# Designing a minibinder for a Methanoplanus flavodoxin/nitric oxide synthase

Target, flavodoxin/nitric oxide synthase from Methanoplanus (possibly one domain): MIPGKVLVAYATRYGSTKDIAEAVSKTIREMGIETDCMDINSINPENLSDYDAFFVGSPLHLGKWLPEAKEFMQFRRDILNKKPVFIFTCGITIKDKTEHILKKAEFAIYEFSEYIKIDEKGFFPGKLTVSDLNESDSQIVRLAGVGEGDFTDTVSVIIWTKDIADKYFVDE

Starting binder: QLTFNEFLREFVKVFEKMSEEDKENIRDKVEKVLEKYMEFLRKLDEGSDSDSDEETEEVDEEFIEEFREILPNAPNN

A model of the two together, with the target as the first chain:
């Protein structure tokens, strides 16, 4: 089904997930599909029925999606279950793509399968600027051995979004 | 008696001085520290009680014992 309007909803703490959401949104708009890209905290829930497909994104913080993104999935599940839902997860450790890292990222989103049908899942690295981190996040990064840097992979985000459109945003 | 923040600071300090071989040898212990600390922080973030102070939560002594050989010794009696 070709959607009339798409929502790209995101939560973010340090900005990387917002950058990914904007790349998703731009890619869909370039296909001629009306798209809103919104911070979850800015979304009026009464308007959700206006969208025909949903992208929802969050970084991993403390090994889990941000609380507001989890709450959005849980509290809006009745609307989300009626339409295609694609989720994206941002984490600096995802740059390494080891079995261990991917397994932990998949585990962090497993709970959604209990109450939402997720049509596609994307996992993308972001950026890490140590001076932006609070003390607790800094200690975690030091123990995890993750160095700072910008590992954003916009090309992978664009490809992922186009593959979704090719699969789901079609007339038969 | 250590708070989680004091414990973590000491553990990180010791850990960063270790060789890469020694770091690998304690990978399972480091994972335990990370998971415990993240759980502690998640509980504080999810709590609505403003009287909770993340800086004052004490580390379980049993947990400290698992890492005794790595942490600096407590002041002597």
């Amino acid at each position: 089904m070709i959607p009339g309007k798409v929502l790209v909803a995101y939560a973010t703490r340090y900005g990387s997930t917002k950058d990914i959401a904007e790349a998703v949104s731009k890619t869909i708009r370039e296909m001629g599909i009306e798209t809103d890209c919104m911070d979850i905290n800015s979304i009026n829930p009464e308007n959700l029925s206006d969208y025909d497909a949903f992208f929802v994104g969050s970084p991993l913080h403390l090994g889990k999606w941000l609380p507001e993104a989890k709450e959005f999935m849980q509290f809006r599940r009745d609307i989300l279950n009626k339409k295609p839902v694609f989720i994206f997860t941002c984490g600096i450790t995802i740059k390494d793509k080891t079995e261990h890292i991917l397994k932990k990222a998949e585990f962090a989103i497993y709970e959604f399968s209990e109450y939402i049908k997720i049509d596609e899942k994307g996992f993308f690295p972001g950026k890490l600027t140590v001076s932006d981190l609070n003390e607790s996040d800094s200690q975690i990064v030091r123990l995890a051995g993750v160095g700072e840097g910008d590992f954003t992979d916009t090309v992978s985000v664009i490809i992922w979004t186009k593959d979704i459109a090719d699969k789901y945003f079609v007339d038969e | 008696q250590l708070t989680f923040n004091e414990f973590l600071r000491e553990f990180v300090k010791v850990f960063e001085k270790m060789s890469e071989e020694d770091k690998e040898n304690i990978r399972d212990k480091v994972e335990k520290v990370l998971e415990k600390y993240m759980e502690f922080l998640r509980k504080l973030d999810e709590g609505s009680d403003s009287d909770s102070d993340e800086e004052t939560e004490e580390v379980d002594e049993e947990f400290i014992e698992e890492f005794r050989e790595i942490l600096p010794n407590a002041p002597n009696n």

All structures and binding effects here are computed, and only experiments could confirm them.

## Helix 2 and the target's loop around L62

Q: Trial 1 edits binder helix 2: E to F at position 31, M to E at 38 and R to F at 42. E31 forms a salt bridge with target K104, M38 touches target L62, and R42 contacts L62 and K64. Does predicted binding strengthen?

A: Yes, and this design becomes the reference. The binder shifts, and its L34 leaves target I140 and L143. F31 meets target L62, L143 and A144, E38 hydrogen-bonds to H61, and F42 lies against P67, E68 and E71. Aromatic rings probably suit these largely nonpolar surfaces, though no single edit can be credited.

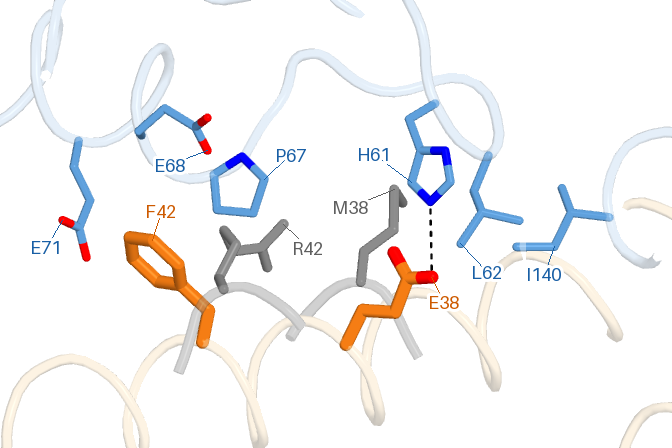
M to E at 38 and R to F at 42 near target H61, L62, P67, E68 and E71, with old side chains gray, new ones orange and target residues blue. Here and below, any dashes link polar atoms that lie close in one sampled model; some don't hold up in repeat predictions, and the text doesn't count them.

## Around target R142 and K64

Q: Trial 2 makes E to Q at position 16 (helix 1), E to D at 46 (helix 2) and E to M at 55 (helix 3). E16 pairs with target R142, E46 sits near the like-charged target E71, and E55 has no steady contact. Should we expect binding to hold, rise or fall?

A: It is likely to fall, so the reference stays. Q16 only grazes R142, and neither D46 nor M55 engages the target. Losing the salt bridge is the probable cause.

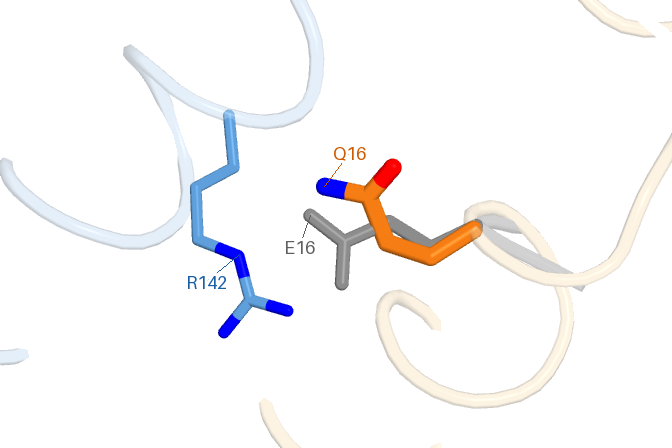
E to Q at 16 beside target R142.

Q: Trial 3 makes N to T at position 5, E to V at 16 and E to P at 35. N5, in helix 1, touches target E135, and E16 pairs with R142. E35, in helix 2, touches target K64 and pairs with K70. Is this variant predicted to bind more tightly, and so worth synthesizing?

A: No, it is predicted to bind far worse, and it cannot be placed reliably on the target. Valine cannot form the salt bridge, and proline may disrupt helix 2.

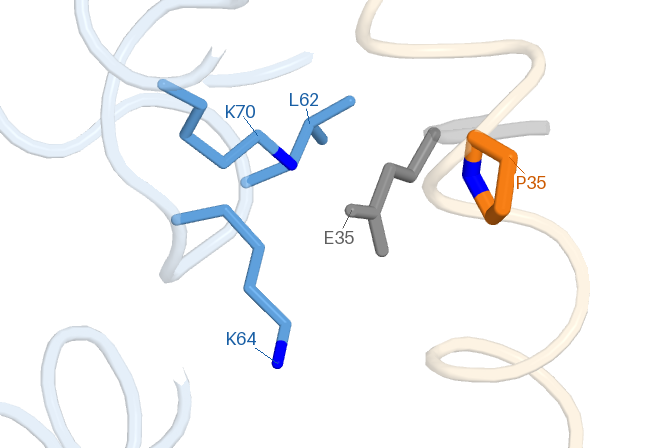
E to P at 35 near target L62, K64 and K70.

Q: Trial 4 makes E to A at position 35, D to K at 45 (helix 2) and A to L at 74 (a loop). Only E35 steadily contacts the target, at K64 and K70. Is the result predicted to be a weaker binder?

A: No, it is predicted to be a stronger one, and it becomes the reference. A35 gives up the salt bridge but nestles against target L62 and K64. A small, helix-friendly residue may fit this loop better, although K45 and L74, still without steady contacts, could help indirectly.

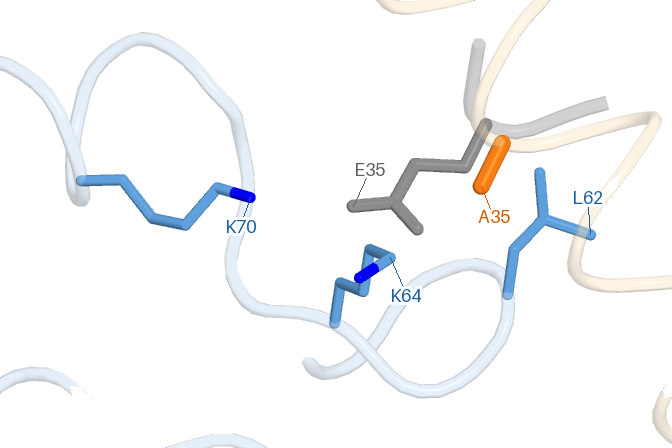
E to A at 35 near target L62, K64 and K70.

## Helix 1 and its neighbours across the interface

Q: Trial 5 edits helix 1: N to L at position 5, R to K at 9 and V to T at 12. N5 now grazes target S136, R9 pairs with E135, and V12 touches Q139, R142 and L143. Does modelled binding strengthen?

A: Yes, and all three edits enter the reference. L5 rests on target E135 and S136, K9 keeps the salt bridge and touches Q139, and T12 adds a hydrogen bond to Q139. A closer fit along this target helix may explain the gain.

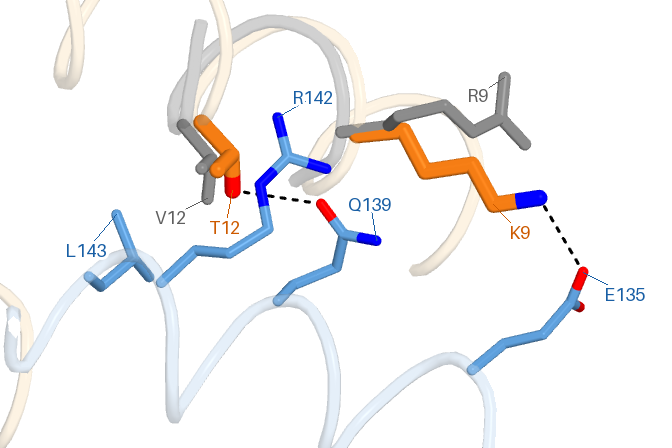
V to T at 12 and R to K at 9 facing target E135, Q139, R142 and L143.

Q: Trial 6 makes K to R at position 9, E to D at 16 and E to H at 38. K9 and E16 pair with target E135 and R142, while E38 hydrogen-bonds to H61 and touches L62. Is binding expected to be kept, gained or lost?

A: A large loss is likely, with no dependable pose. R9 served in earlier references, so suspicion falls on the others: aspartate may be too short for R142, and histidine may fit poorly beside H61.

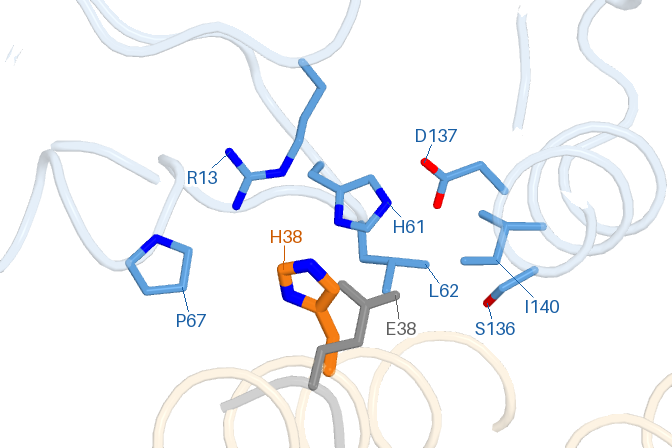
E to H at 38 near target H61, L62 and D137.

Q: Trial 7 makes E to K at position 16, E to M at 38 and E to D at 46. These glutamates face target R142, H61 and E71, respectively. Would this be worth making, judging by its predicted affinity?

A: No, predicted binding is far worse, and the binder's placement is uncertain. Lysine would be expected to repel R142, and methionine is a poor hydrogen-bond partner for H61.

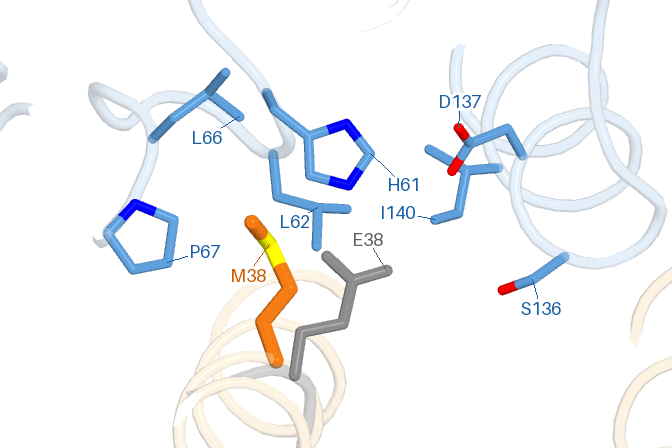
E to M at 38 near target H61, L62 and D137.

Q: Trial 8 makes L to H at position 5, E to Y at 16 and A to Y at 35. L5 touches target E135 and S136, E16 pairs with R142, and A35 meets L62 and K64. Does predicted binding weaken?

A: Yes, greatly. H5 and Y16 make only glancing contacts. Y35 reaches target P67 and hydrogen-bonds to the W65 backbone, but binder E38 loses its contact with L62. The losses along helix 1 may outweigh what Y35 adds.

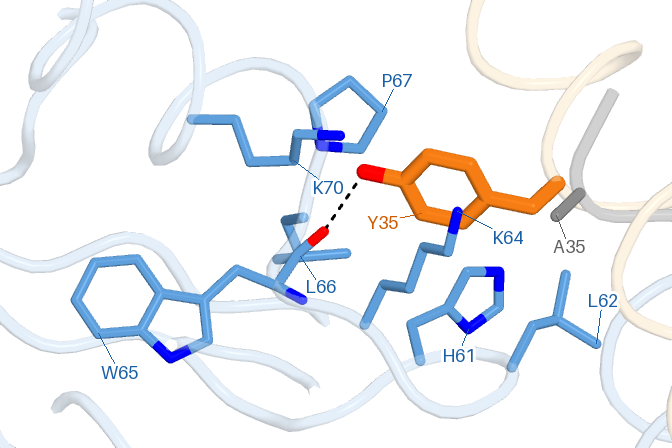
A to Y at 35 near target L62, K64, W65 and P67.

## Helix 2 from target L143 to E71

Q: Trial 9 makes V to S at position 30, F to Y at 31 and E to R at 39, all in helix 2. V30 grazes target L143, F31 spans L62, L143 and A144, and E39 pairs with K70. Is stronger binding predicted?

A: No, predicted binding weakens sharply. Y31 retains only L62, while S30 and R39 have no steady partner. The hydroxyl may suit the hydrophobic patch poorly, and arginine cannot pair with K70.

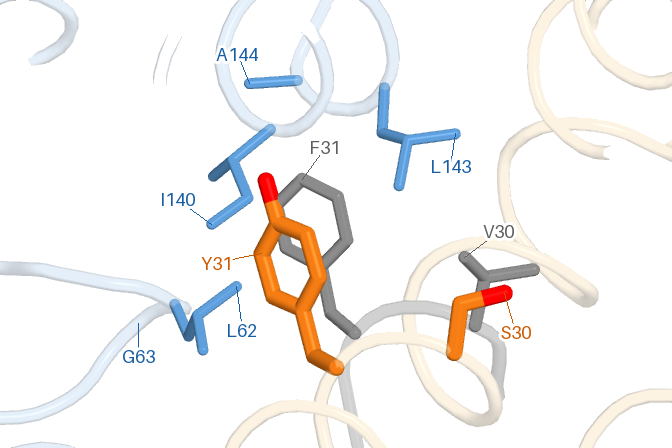
F to Y at 31 and V to S at 30 near target L62, L143 and A144.

Q: Trial 10 edits helix 2 with L to R at position 34, E to I at 39 and F to K at 42. L34 touches target L62, E39 pairs with K70, and F42 covers P67, E68 and E71. Will predicted binding hold, rise or fall?

A: It probably falls a long way, and no convincing pose emerges. Putting charges at two packing positions while removing a salt bridge could account for this.

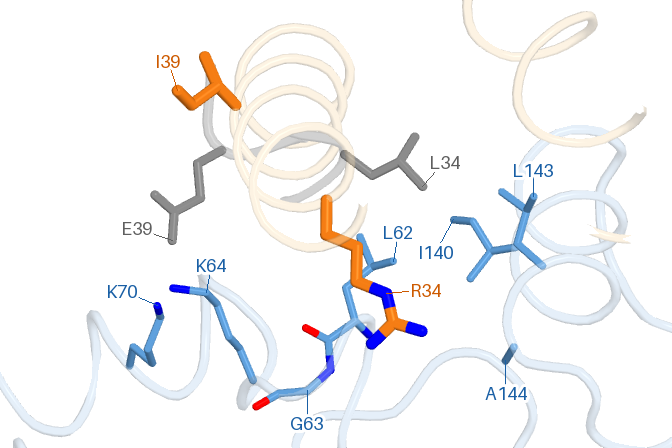
L to R at 34 and E to I at 39 near target L62, K64 and K70.

Q: Trial 11 makes F to Y at position 42, plus E to D at 57 and E to G at 62 in binder helix 3. Only F42 has steady contacts, with target P67, E68 and E71. Does its computed affinity make this variant worth synthesizing?

A: Probably not; predicted binding is about the same, and the reference stays. Y42 keeps those contacts and hydrogen-bonds to E71, while the other two remain unengaged. The ring seems to matter more than the hydroxyl.

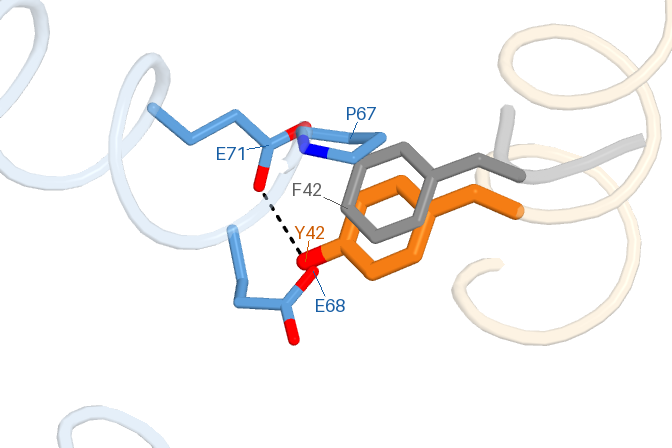
F to Y at 42 against target P67, E68 and E71.

## Both helices around target L143

Q: Trial 12 makes T to V at position 12, E to K at 46 and D to V at 51 (a loop). T12 hydrogen-bonds to target Q139 and touches R142 and L143, E46 lies near E71, and D51 has no steady contact. Does modelled binding weaken?

A: No, it is roughly unchanged, and the reference stays. V12 touches the same residues without the hydrogen bond, K46 pairs with E71, and V51 stays unengaged. Binder E38 loses some contact with target H61. These changes may cancel, or each may matter little.

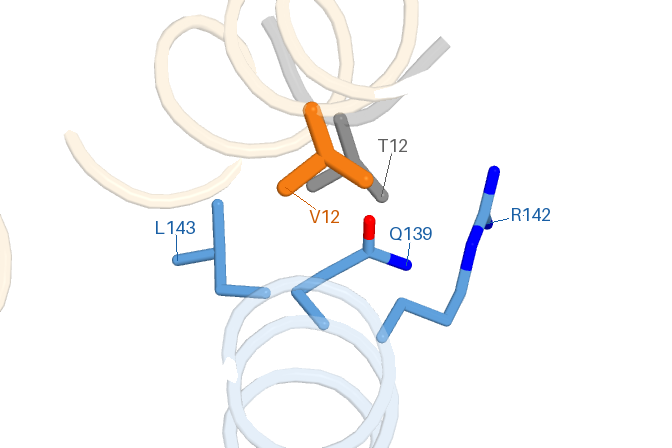
T to V at 12 beside target Q139, R142 and L143.

Q: Trial 13 makes K to S at position 9, F to L at 31 and E to Q at 38. K9 pairs with target E135, F31 spans L62, L143 and A144, and E38 hydrogen-bonds to H61. Does predicted binding strengthen?

A: No, it drops steeply. S9 loses the salt bridge, L31 keeps only A144, and Q38 touches L62 but not H61. Binder L5 also loses its contacts. Weakening several anchors together is the likely cause.

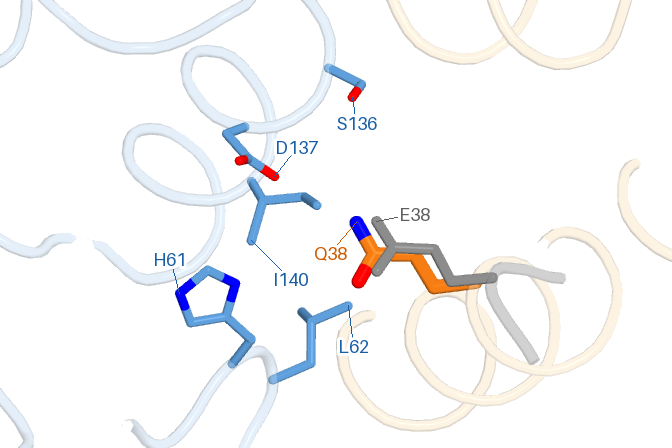
E to Q at 38 near target H61, L62 and D137.

Q: Trial 14 makes T to S at position 12, R to E at 27 (helix 2) and V to I at 30. T12 contacts target Q139, R142 and L143. R27 hydrogen-bonds to the L143 backbone and touches A144, while V30 grazes L143. Is binding expected to be kept, gained or lost?

A: A large loss is likely, with no trustworthy pose to explain it. Glutamate cannot donate arginine's hydrogen bond, and serine lacks a methyl group that both threonine and valine offer.

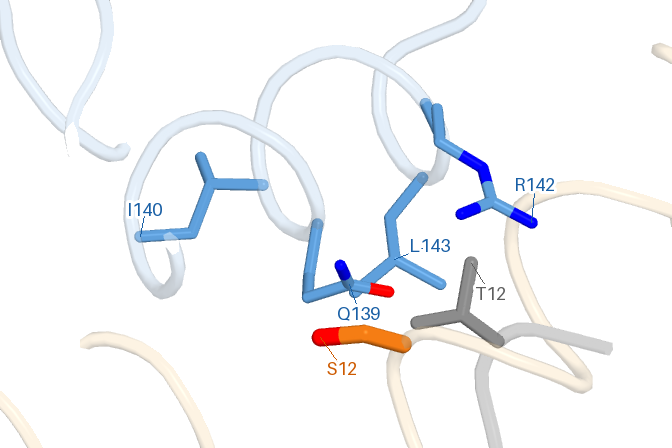
T to S at 12 near target Q139, R142 and L143.

Q: Trial 15 makes F to M at position 11 (helix 1), F to Y at 31 and E to K at 39. Both phenylalanines touch target L143, and E39 pairs with K70. Is this variant expected to bind more tightly, and so worth making?

A: No, it is expected to bind far worse. Y31 hydrogen-bonds to the target's A144 backbone but leaves L143, M11 only brushes L143, and K39 has no steady partner. Uncovering L143 and losing the salt bridge plausibly both contribute.

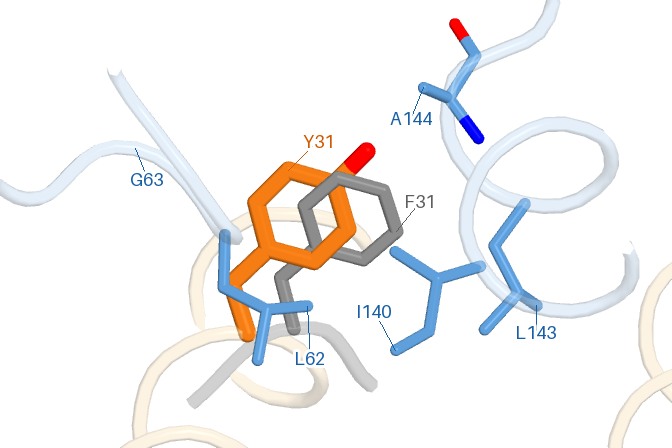
F to Y at 31 near target L62, L143 and A144.

## What this target wants from a binder

The best design carries the edits of trials 1, 4 and 5. It has a confidently modelled interface and is predicted to bind far better than the start.

Final binder: QLTFLEFLKEFTKVFEKMSEEDKENIRDKVFKVLAKYEEFLFKLKEGSDSDSDEETEEVDEEFIEEFREILPNLPNN

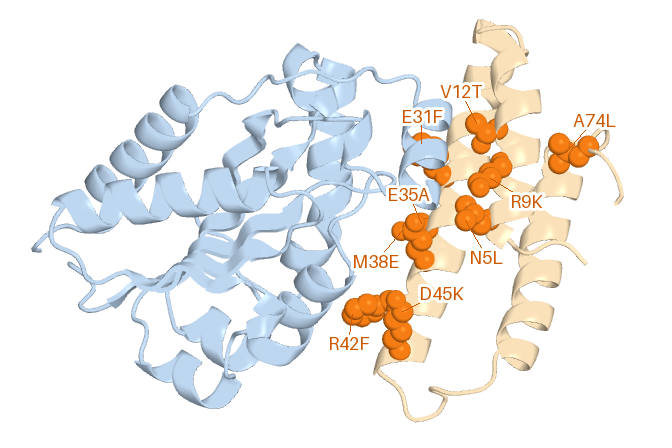
The final complex, with the target pale blue, the binder pale orange and side chains that differ from the start as orange spheres.

Because edits came in groups, each position's role is an inference. The predictions favor hydrophobic cover for target L143 and L62, from binder F11, F15, F31 and L34, with a small alanine at 35. They favor an aromatic ring, F or Y, at 42 over target P67, leucine at 5, and T or V at 12.

Among polar contacts, they favor binder E16 with target R142, E39 with K70, K or R at 9 with E135, and R27 with the L143 backbone. E38 is favored beside H61 despite the nearby negative charge of target D137.

The predictions argue against replacing E16, E38, E39 or F31, as every such variant fares worse. They also discourage proline within helix 2 and positive charges at 34 or 42. An extra hydrogen bond or salt bridge does not guarantee better predicted binding, especially when existing contacts are lost.